Interviewer: The starting design is a 65-residue minibinder against a carboxypeptidase inhibitor from Cucujiformia.

Target sequence: MLPSFVLLFFISSTAFSIESNFYREEPCANVRGYCVLEKECPHSVESSFKQLCRNQMNEGAVCCQNFPTKQLNCLQLHNECKRKSECPDFINLGQKGCKPGDTCCVLVS

Starting binder: SQKELIKEIKELIKEVKAKLKSQSPEKKKRIEKIVKSIEKEIDKGNVDNLSVIRDVLIQVLDELQ

The predicted pose of the binder on its target:
């Protein structure tokens, strides 16, 4: 059989977008980090920070400190795209990759 | 701690207000609305959103760079 692999790379791949589903975890937020894929962090992630997103570690999340939030899309900021009419101004971050008519609205838990 | 987080938020607000002085009137107006709404939330004793509020202020500061 072909060992080759086409099969290898898409079986082993995390084809689903893990990053779009990451949510804020308090231990990581307390050190001003964001739960993201390690490859999305623009610098090395210290091993002590790799476990600060405990509930999402099995999906590849690590805590990235000093992440430039200006370049994050709305979901990477751990917020939600909502209709503009449904987002109060004080937590309305602007488009941030949401579709037209929506805005990036900070989630209030 | 909650107390330390409130202190950090208040320091971030002060930093935002200082950087707004050199911003365009339109950006200043938008961000002042955000700050005033945050100050109202803190005055109400809303401690459930302190880390989120800090995250908003950090993003605002990044925008004001």
């Amino acid at each position: 059989m072909l060992p080759s692999f086409v099969l290898l790379f898409f079986i082993s791949s995390t084809a689903f977008s893990i990053e779009s589903n990451f949510y804020r975890e308090e231990p990581c937020a307390n050190v001003r980090g964001y739960c993201v894929l390690e490859k999305e962090c623009p610098h090395s992630v210290e091993s002590s920070f790799k476990q600060l997103c405990r509930n999402q570690m099995n999906e590849g999340a690590v805590c990235c400190q000093n992440f430039p939030t200006k370049q994050l899309n709305c979901l990477q900021l751990h917020n939600e795209c909502k209709r503009k009419s449904e987002c109060p101004d004080f937590i309305n971050l602007g488009q941030k990759g949401c579709k037209p008519g929506d805005t990036c609205c900070v989630l209030v838990s | 701690s909650q107390k330390e987080l409130i202190k950090e938020i208040k320091e971030l607000i002060k930093e935002v207000k200082a950087k707004l002085k050199s911003q365009s009137p339109e950006k200043k107006k938008r961000i002042e609305k955000i700050v005033k709404s945050i100050e109202k939330e803190i005055d109400k004793g809303n401690v459930d959103n302190l880390s989120v509020i800090r995250d908003v202020l950090i993003q605002v500061l990044d925008e004001l760079q």

How does it sit?

Designer: Every structure and binding effect here is a model's prediction, not an experimental measurement. Binder helix 2 lies against target Asp89 and Phe90. Helix 3 rests on target Leu93 and Val106 and reaches target Arg24 and Arg32, the latter also paired with binder Glu8 in helix 1.

Interviewer: The first step is V52I, in helix 3, where binder Val52 rests on target Val106. Does the variant lose affinity?

Designer: No, predicted affinity is preserved. Ile52 keeps that contact, and binder Asp55 gains packing against target Arg24. The extra carbon seems tolerated without benefit, so the start remains the current lead.

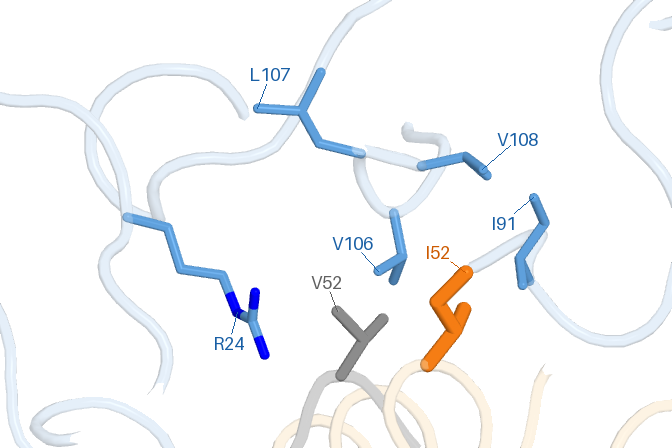
V52I near target Arg24, Ile91 and Val106, with the old side chain gray, the new one orange and target residues blue. Only one of the repeated predictions is pictured each time, with dashes for its possible hydrogen bonds; only those that persist from model to model count as bonds in the text.

Interviewer: Binder Ile58, in helix 3, lies against target Arg32. Does I58V improve affinity?

Designer: No, computed affinity is steady, and the replacement is not kept. Valine still reaches that arginine, which may be why losing a carbon costs little.

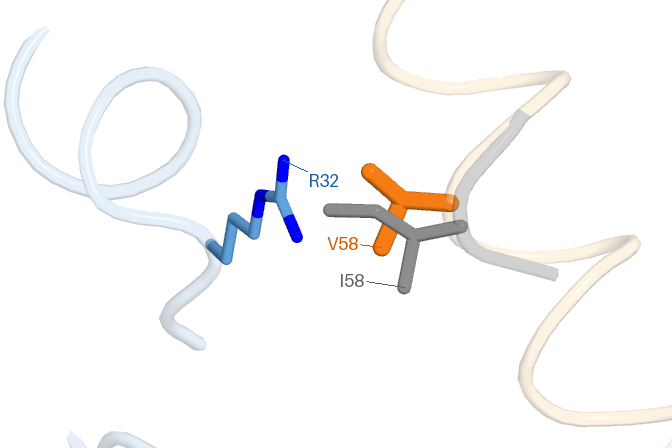
I58V beside target Arg32.

Interviewer: Binder Ser51, in helix 3, hydrogen-bonds to target Glu26. Does S51Y make a better or a worse binder?

Designer: Neither; it is predicted to stay comparable, so serine stays. Tyrosine gives up the bond and only grazes target Asn30, suggesting the bond contributes little.

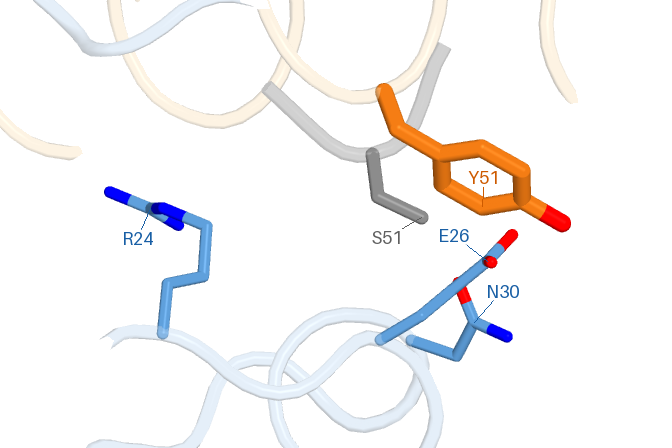
S51Y with target Arg24, Glu26 and Asn30.

Interviewer: In helix 2, binder Glu41 leans on target Phe90. Does E41D lose affinity?

Designer: Yes, predicted affinity is lost, and glutamate stays. The variant cannot be placed reliably. Aspartate keeps the charge but is shorter, so reach toward the ring may matter.

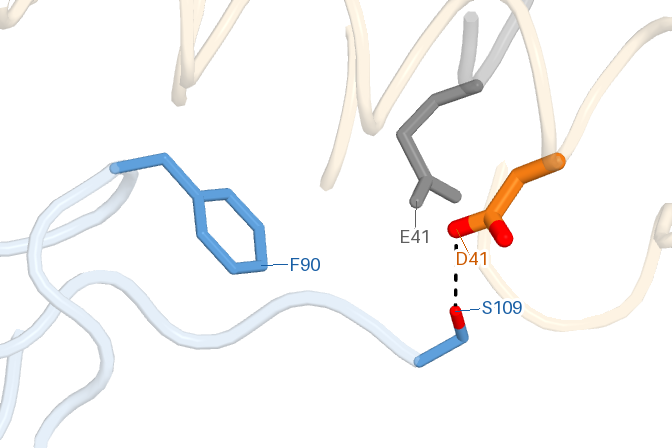
E41D with target Phe90 and Ser109.

Interviewer: Does S51D, replacing the binder serine bonded to target Glu26, improve affinity?

Designer: No, modelled affinity holds level, and the current lead stands. Aspartate finds no lasting partner, and binder Val52 loses its contact with target Val106. Again the serine's bond looks dispensable.

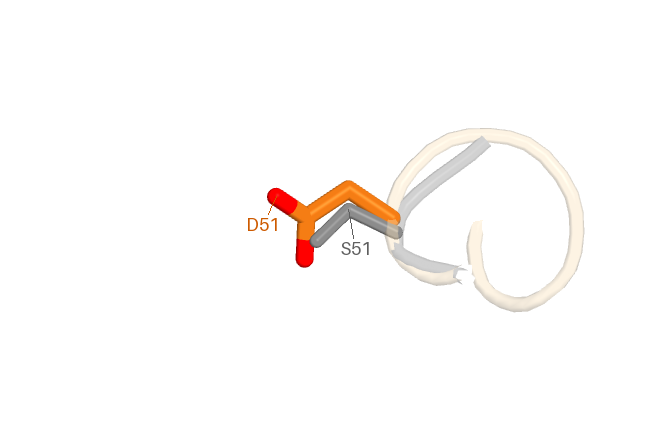
S51D, with the old binder laid onto the new pose.

Interviewer: E41H puts histidine where the binder's glutamate meets target Phe90. Better or worse?

Designer: A worse binder, by prediction, so it is dropped. No dependable pose emerges; perhaps a rigid ring cannot follow the glutamate's flexible chain.

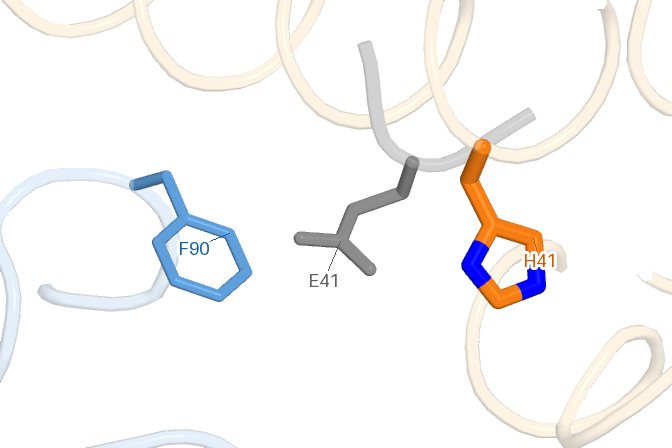
E41H beside target Phe90.

Interviewer: Binder Val56, in helix 3, touches target Val106. Does V56A cost affinity?

Designer: No, it gains predicted affinity and becomes the current lead. Ala56 sits against target Ile91, and binder Arg54 gains a hydrogen bond to the backbone of target Asn30. A smaller side chain probably lets the helix settle more comfortably on this hydrophobic patch.

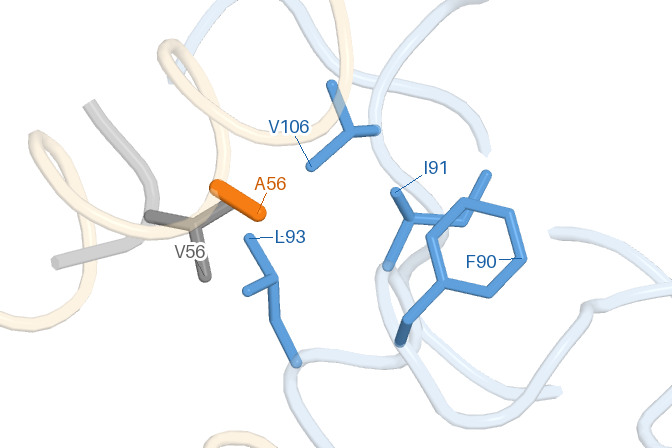
V56A among target Phe90, Ile91, Leu93 and Val106.

Interviewer: Late in helix 3, binder Asp62 now brushes target Tyr34 and Thr69, while binder Glu63 forms a salt bridge with target Lys96. Does D62W/E63W improve affinity?

Designer: No, computed affinity drops sharply, and both acids stay. There is no trustworthy pose. Added bulk or lost charge pairing could be responsible, and neither replacement can be blamed alone.

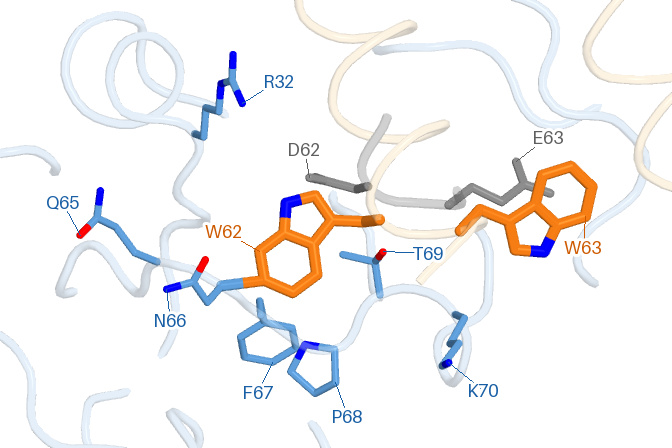
D62W/E63W near target Arg32, Phe67, Thr69 and Lys70.

Interviewer: I58F changes the binder isoleucine lying against target Arg32. Is that a better or a worse binder?

Designer: A better one in the predictions, so it joins V56A in the current lead. Phe58 keeps the contact, and binder Asp62 gains a salt bridge to the same arginine, though binder Arg54 loses its bond to the target backbone. An aromatic face plausibly suits arginine's flat, charged group better than isoleucine or valine does.

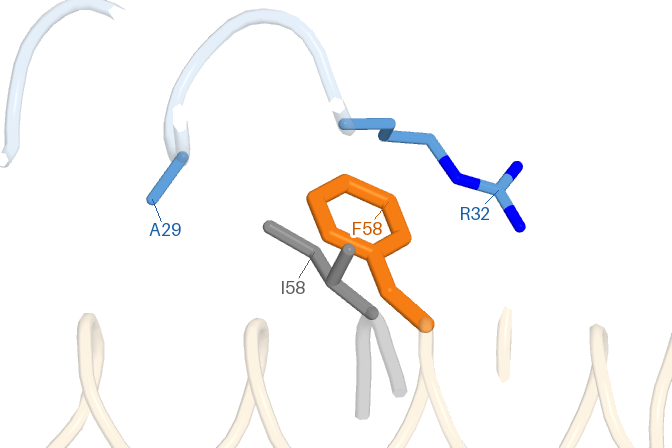
I58F with target Ala29 and Arg32.

Interviewer: In helix 3, binder Ile53 touches target Phe90, and binder Ala56 touches target Ile91. Does I53M/A56V lose affinity?

Designer: Yes, modelled affinity falls, and neither is kept. Both contacts persist, and Val56 also reaches target Val106. Restoring valine probably undoes the earlier gain, though methionine may contribute.

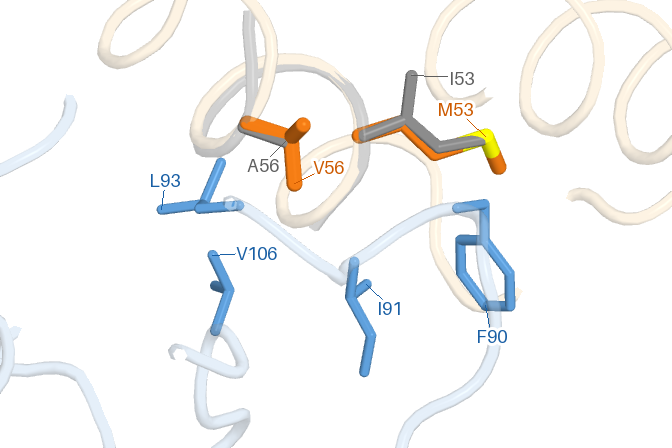
I53M/A56V among target Phe90, Ile91, Leu93 and Val106.

Interviewer: Does E41F, at the binder glutamate resting on target Phe90, improve affinity?

Designer: No, predicted affinity falls steeply, so Glu41 remains. Without a reliable pose the cause is uncertain, but the replacements here suggest that length, flexibility and perhaps charge matter together.

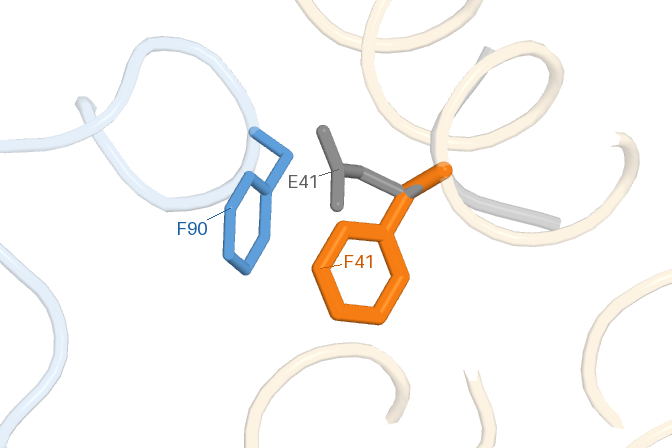
E41F beside target Phe90.

Interviewer: Binder Gln59, in helix 3, hydrogen-bonds to target Asn79 and lies on target Leu93. Is Q59T better or worse?

Designer: Far worse, as computed, and it is discarded. Its placement is uncertain, but short, branched threonine probably cannot reach the glutamine's partners.

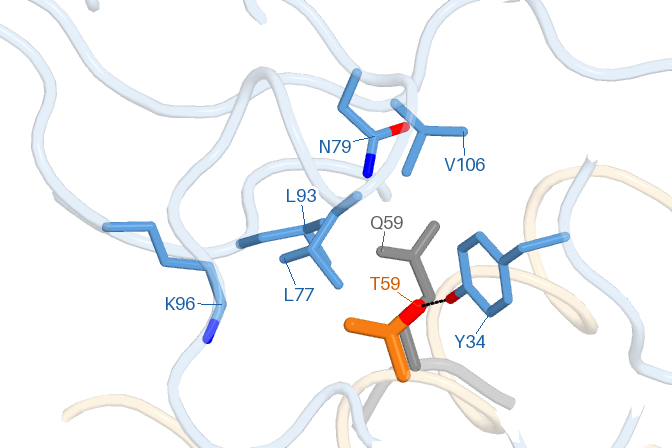
Q59T with target Tyr34, Leu77, Asn79 and Leu93.

Interviewer: Next along the helix, binder Val60 only skims target Leu93. Does V60L lose affinity?

Designer: No, expected affinity is preserved, and the current lead is unchanged. Leucine makes equally faint contact, so the position seems peripheral.

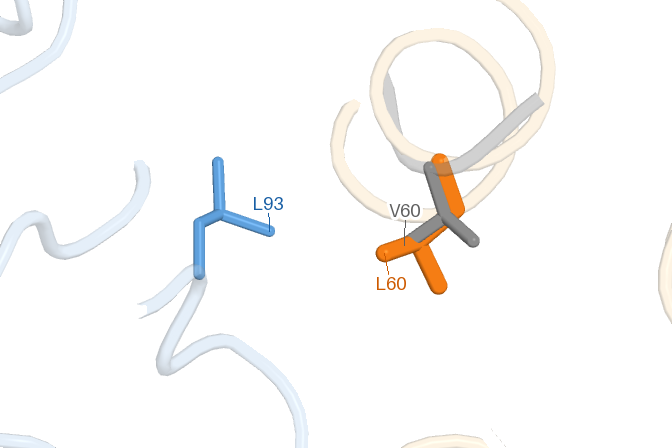
V60L beside target Leu93.

Interviewer: Binder Lys33, in helix 2, just grazes target Asp89 in the current lead. Does K33H improve affinity?

Designer: No, predicted affinity is steady, and lysine stays. Histidine lies against that aspartate and hydrogen-bonds to it, but binder Ser37 loses its bond to the backbone of target Phe90. The gain and loss may cancel.

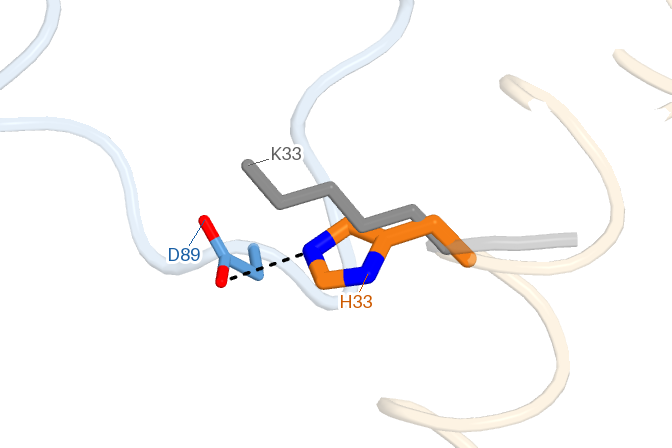
K33H beside target Asp89.

Interviewer: In helix 3, binder Asp55 forms a salt bridge with target Arg24, and binder Leu61 hardly reaches target Arg32. Does D55Q/L61E make a better or a worse binder?

Designer: A far better binder, by prediction, and it becomes the current lead. Gln55 lies against target Arg24 and Val106, while Glu61 forms a salt bridge with target Arg32. Binder Gln59 gains hydrogen bonds to target Tyr34 and the backbone of target Leu77. These gains apparently outweigh binder Arg30 approaching the likewise positive target Lys96, but the credit cannot be divided between the replacements.

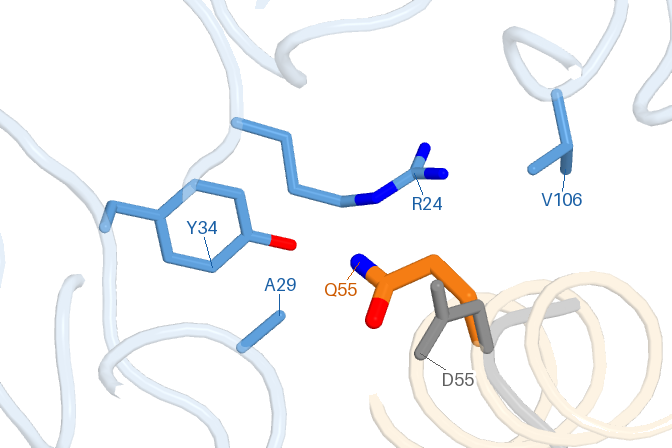
D55Q with target Arg24, Ala29, Tyr34 and Val106.

Interviewer: Binder Gln59 now bonds to target Tyr34, Asn79 and the Leu77 backbone, and rests on target Leu93. Does Q59R lose affinity?

Designer: Yes, much predicted affinity is lost, so glutamine stays. Arginine keeps the backbone bond and touches target Tyr34 and Leu93, but loses the other bonds and brings positive charge near target Arg24. Binder Gln55 also loses its packing. Repulsion and disrupted bonding likely outweigh new hydrogen bonds from binder Arg54 and Asp62.

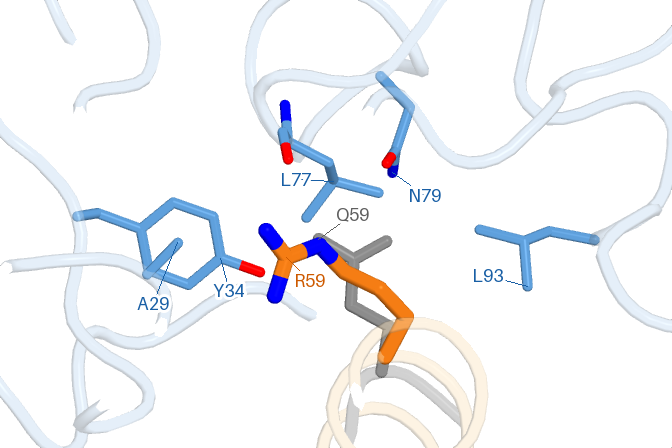
Q59R among target Tyr34, Leu77, Asn79 and Leu93.

Interviewer: Binder Ser37, in helix 2, touches target Asp89 and Phe90 and bonds to the latter's backbone; binder Glu61 pairs with target Arg32. Does S37N/E61T improve affinity?

Designer: No, modelled affinity drops, and the pair is set aside. Asn37 keeps the packing without the hydrogen bond, and Thr61 only brushes the arginine. Binder Phe58 also loses its backbone bond to that arginine, and binder Gln55 its contact with target Arg24. Either replacement could explain the decline.

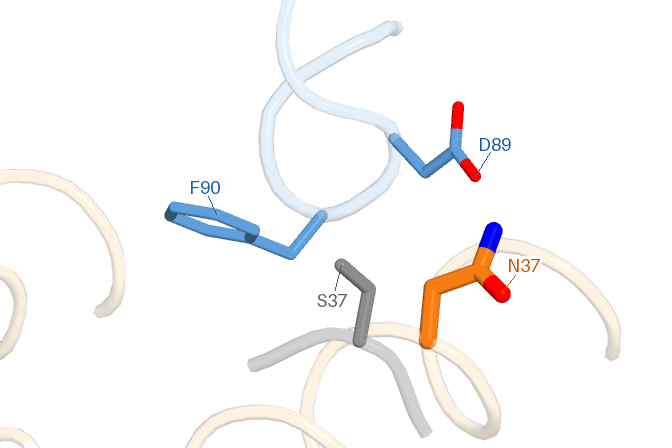
S37N with target Asp89 and Phe90.

Interviewer: Q59F replaces the binder glutamine bonded to target Tyr34, Leu77 and Asn79. Better or worse?

Designer: Far worse in the predictions, and it is not kept. Phenylalanine touches all those residues, plus target Leu93 and Val106, while binder Gln55 loses contact with that valine. The ring cannot make the amide's hydrogen bonds, and broader packing apparently does not compensate.

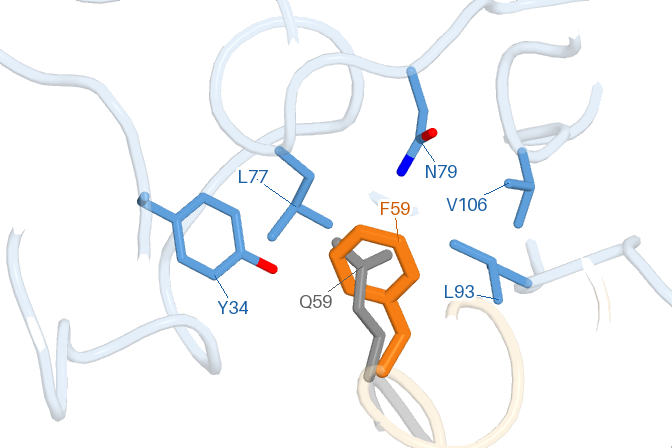
Q59F among target Tyr34, Leu77, Asn79, Leu93 and Val106.

Interviewer: Which design ranks best overall?

Designer: The one carrying D55Q/V56A/I58F/L61E, predicted to bind far better than the start, with a confidently modelled interface.

Its sequence: SQKELIKEIKELIKEVKAKLKSQSPEKKKRIEKIVKSIEKEIDKGNVDNLSVIRQALFQVEDELQ

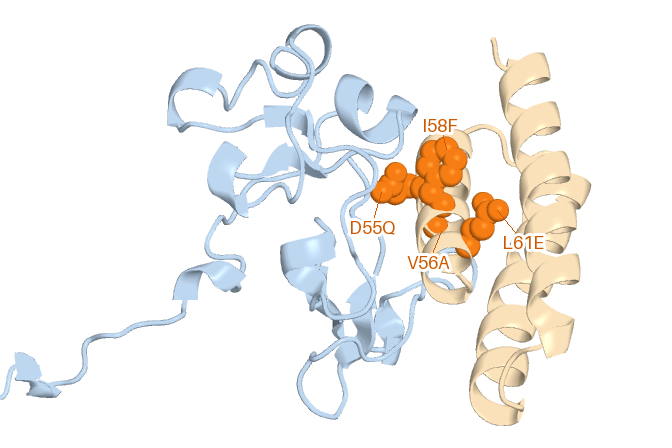
The whole final complex, with the target pale blue, the binder pale orange and the side chains of D55Q/V56A/I58F/L61E as orange spheres.

Interviewer: What does this target want from a binder?

Designer: The predictions favor a helix 3 built around binder Gln59, whose neutral amide bonds to target Tyr34, Leu77 and Asn79. They prefer small alanine at binder position 56, against target Ile91, and an aromatic ring at 58, against target Arg32. Binder Gln55 and Glu61 are favored as a pair, supplying packing and a salt bridge, while binder Asp62 and Glu63 meet target Arg32 and Lys96 respectively. Target Phe90 is held by binder Ser37, Ile38, Glu41, Asn49 and Ile53.

On the binder, the predictions argue against threonine, arginine or phenylalanine at 59, a shorter acid or a ring at 41, valine at 56, and paired tryptophans at 62 and 63. The replacements at binder positions 33, 51, 52 and 60 leave expected affinity about where it is.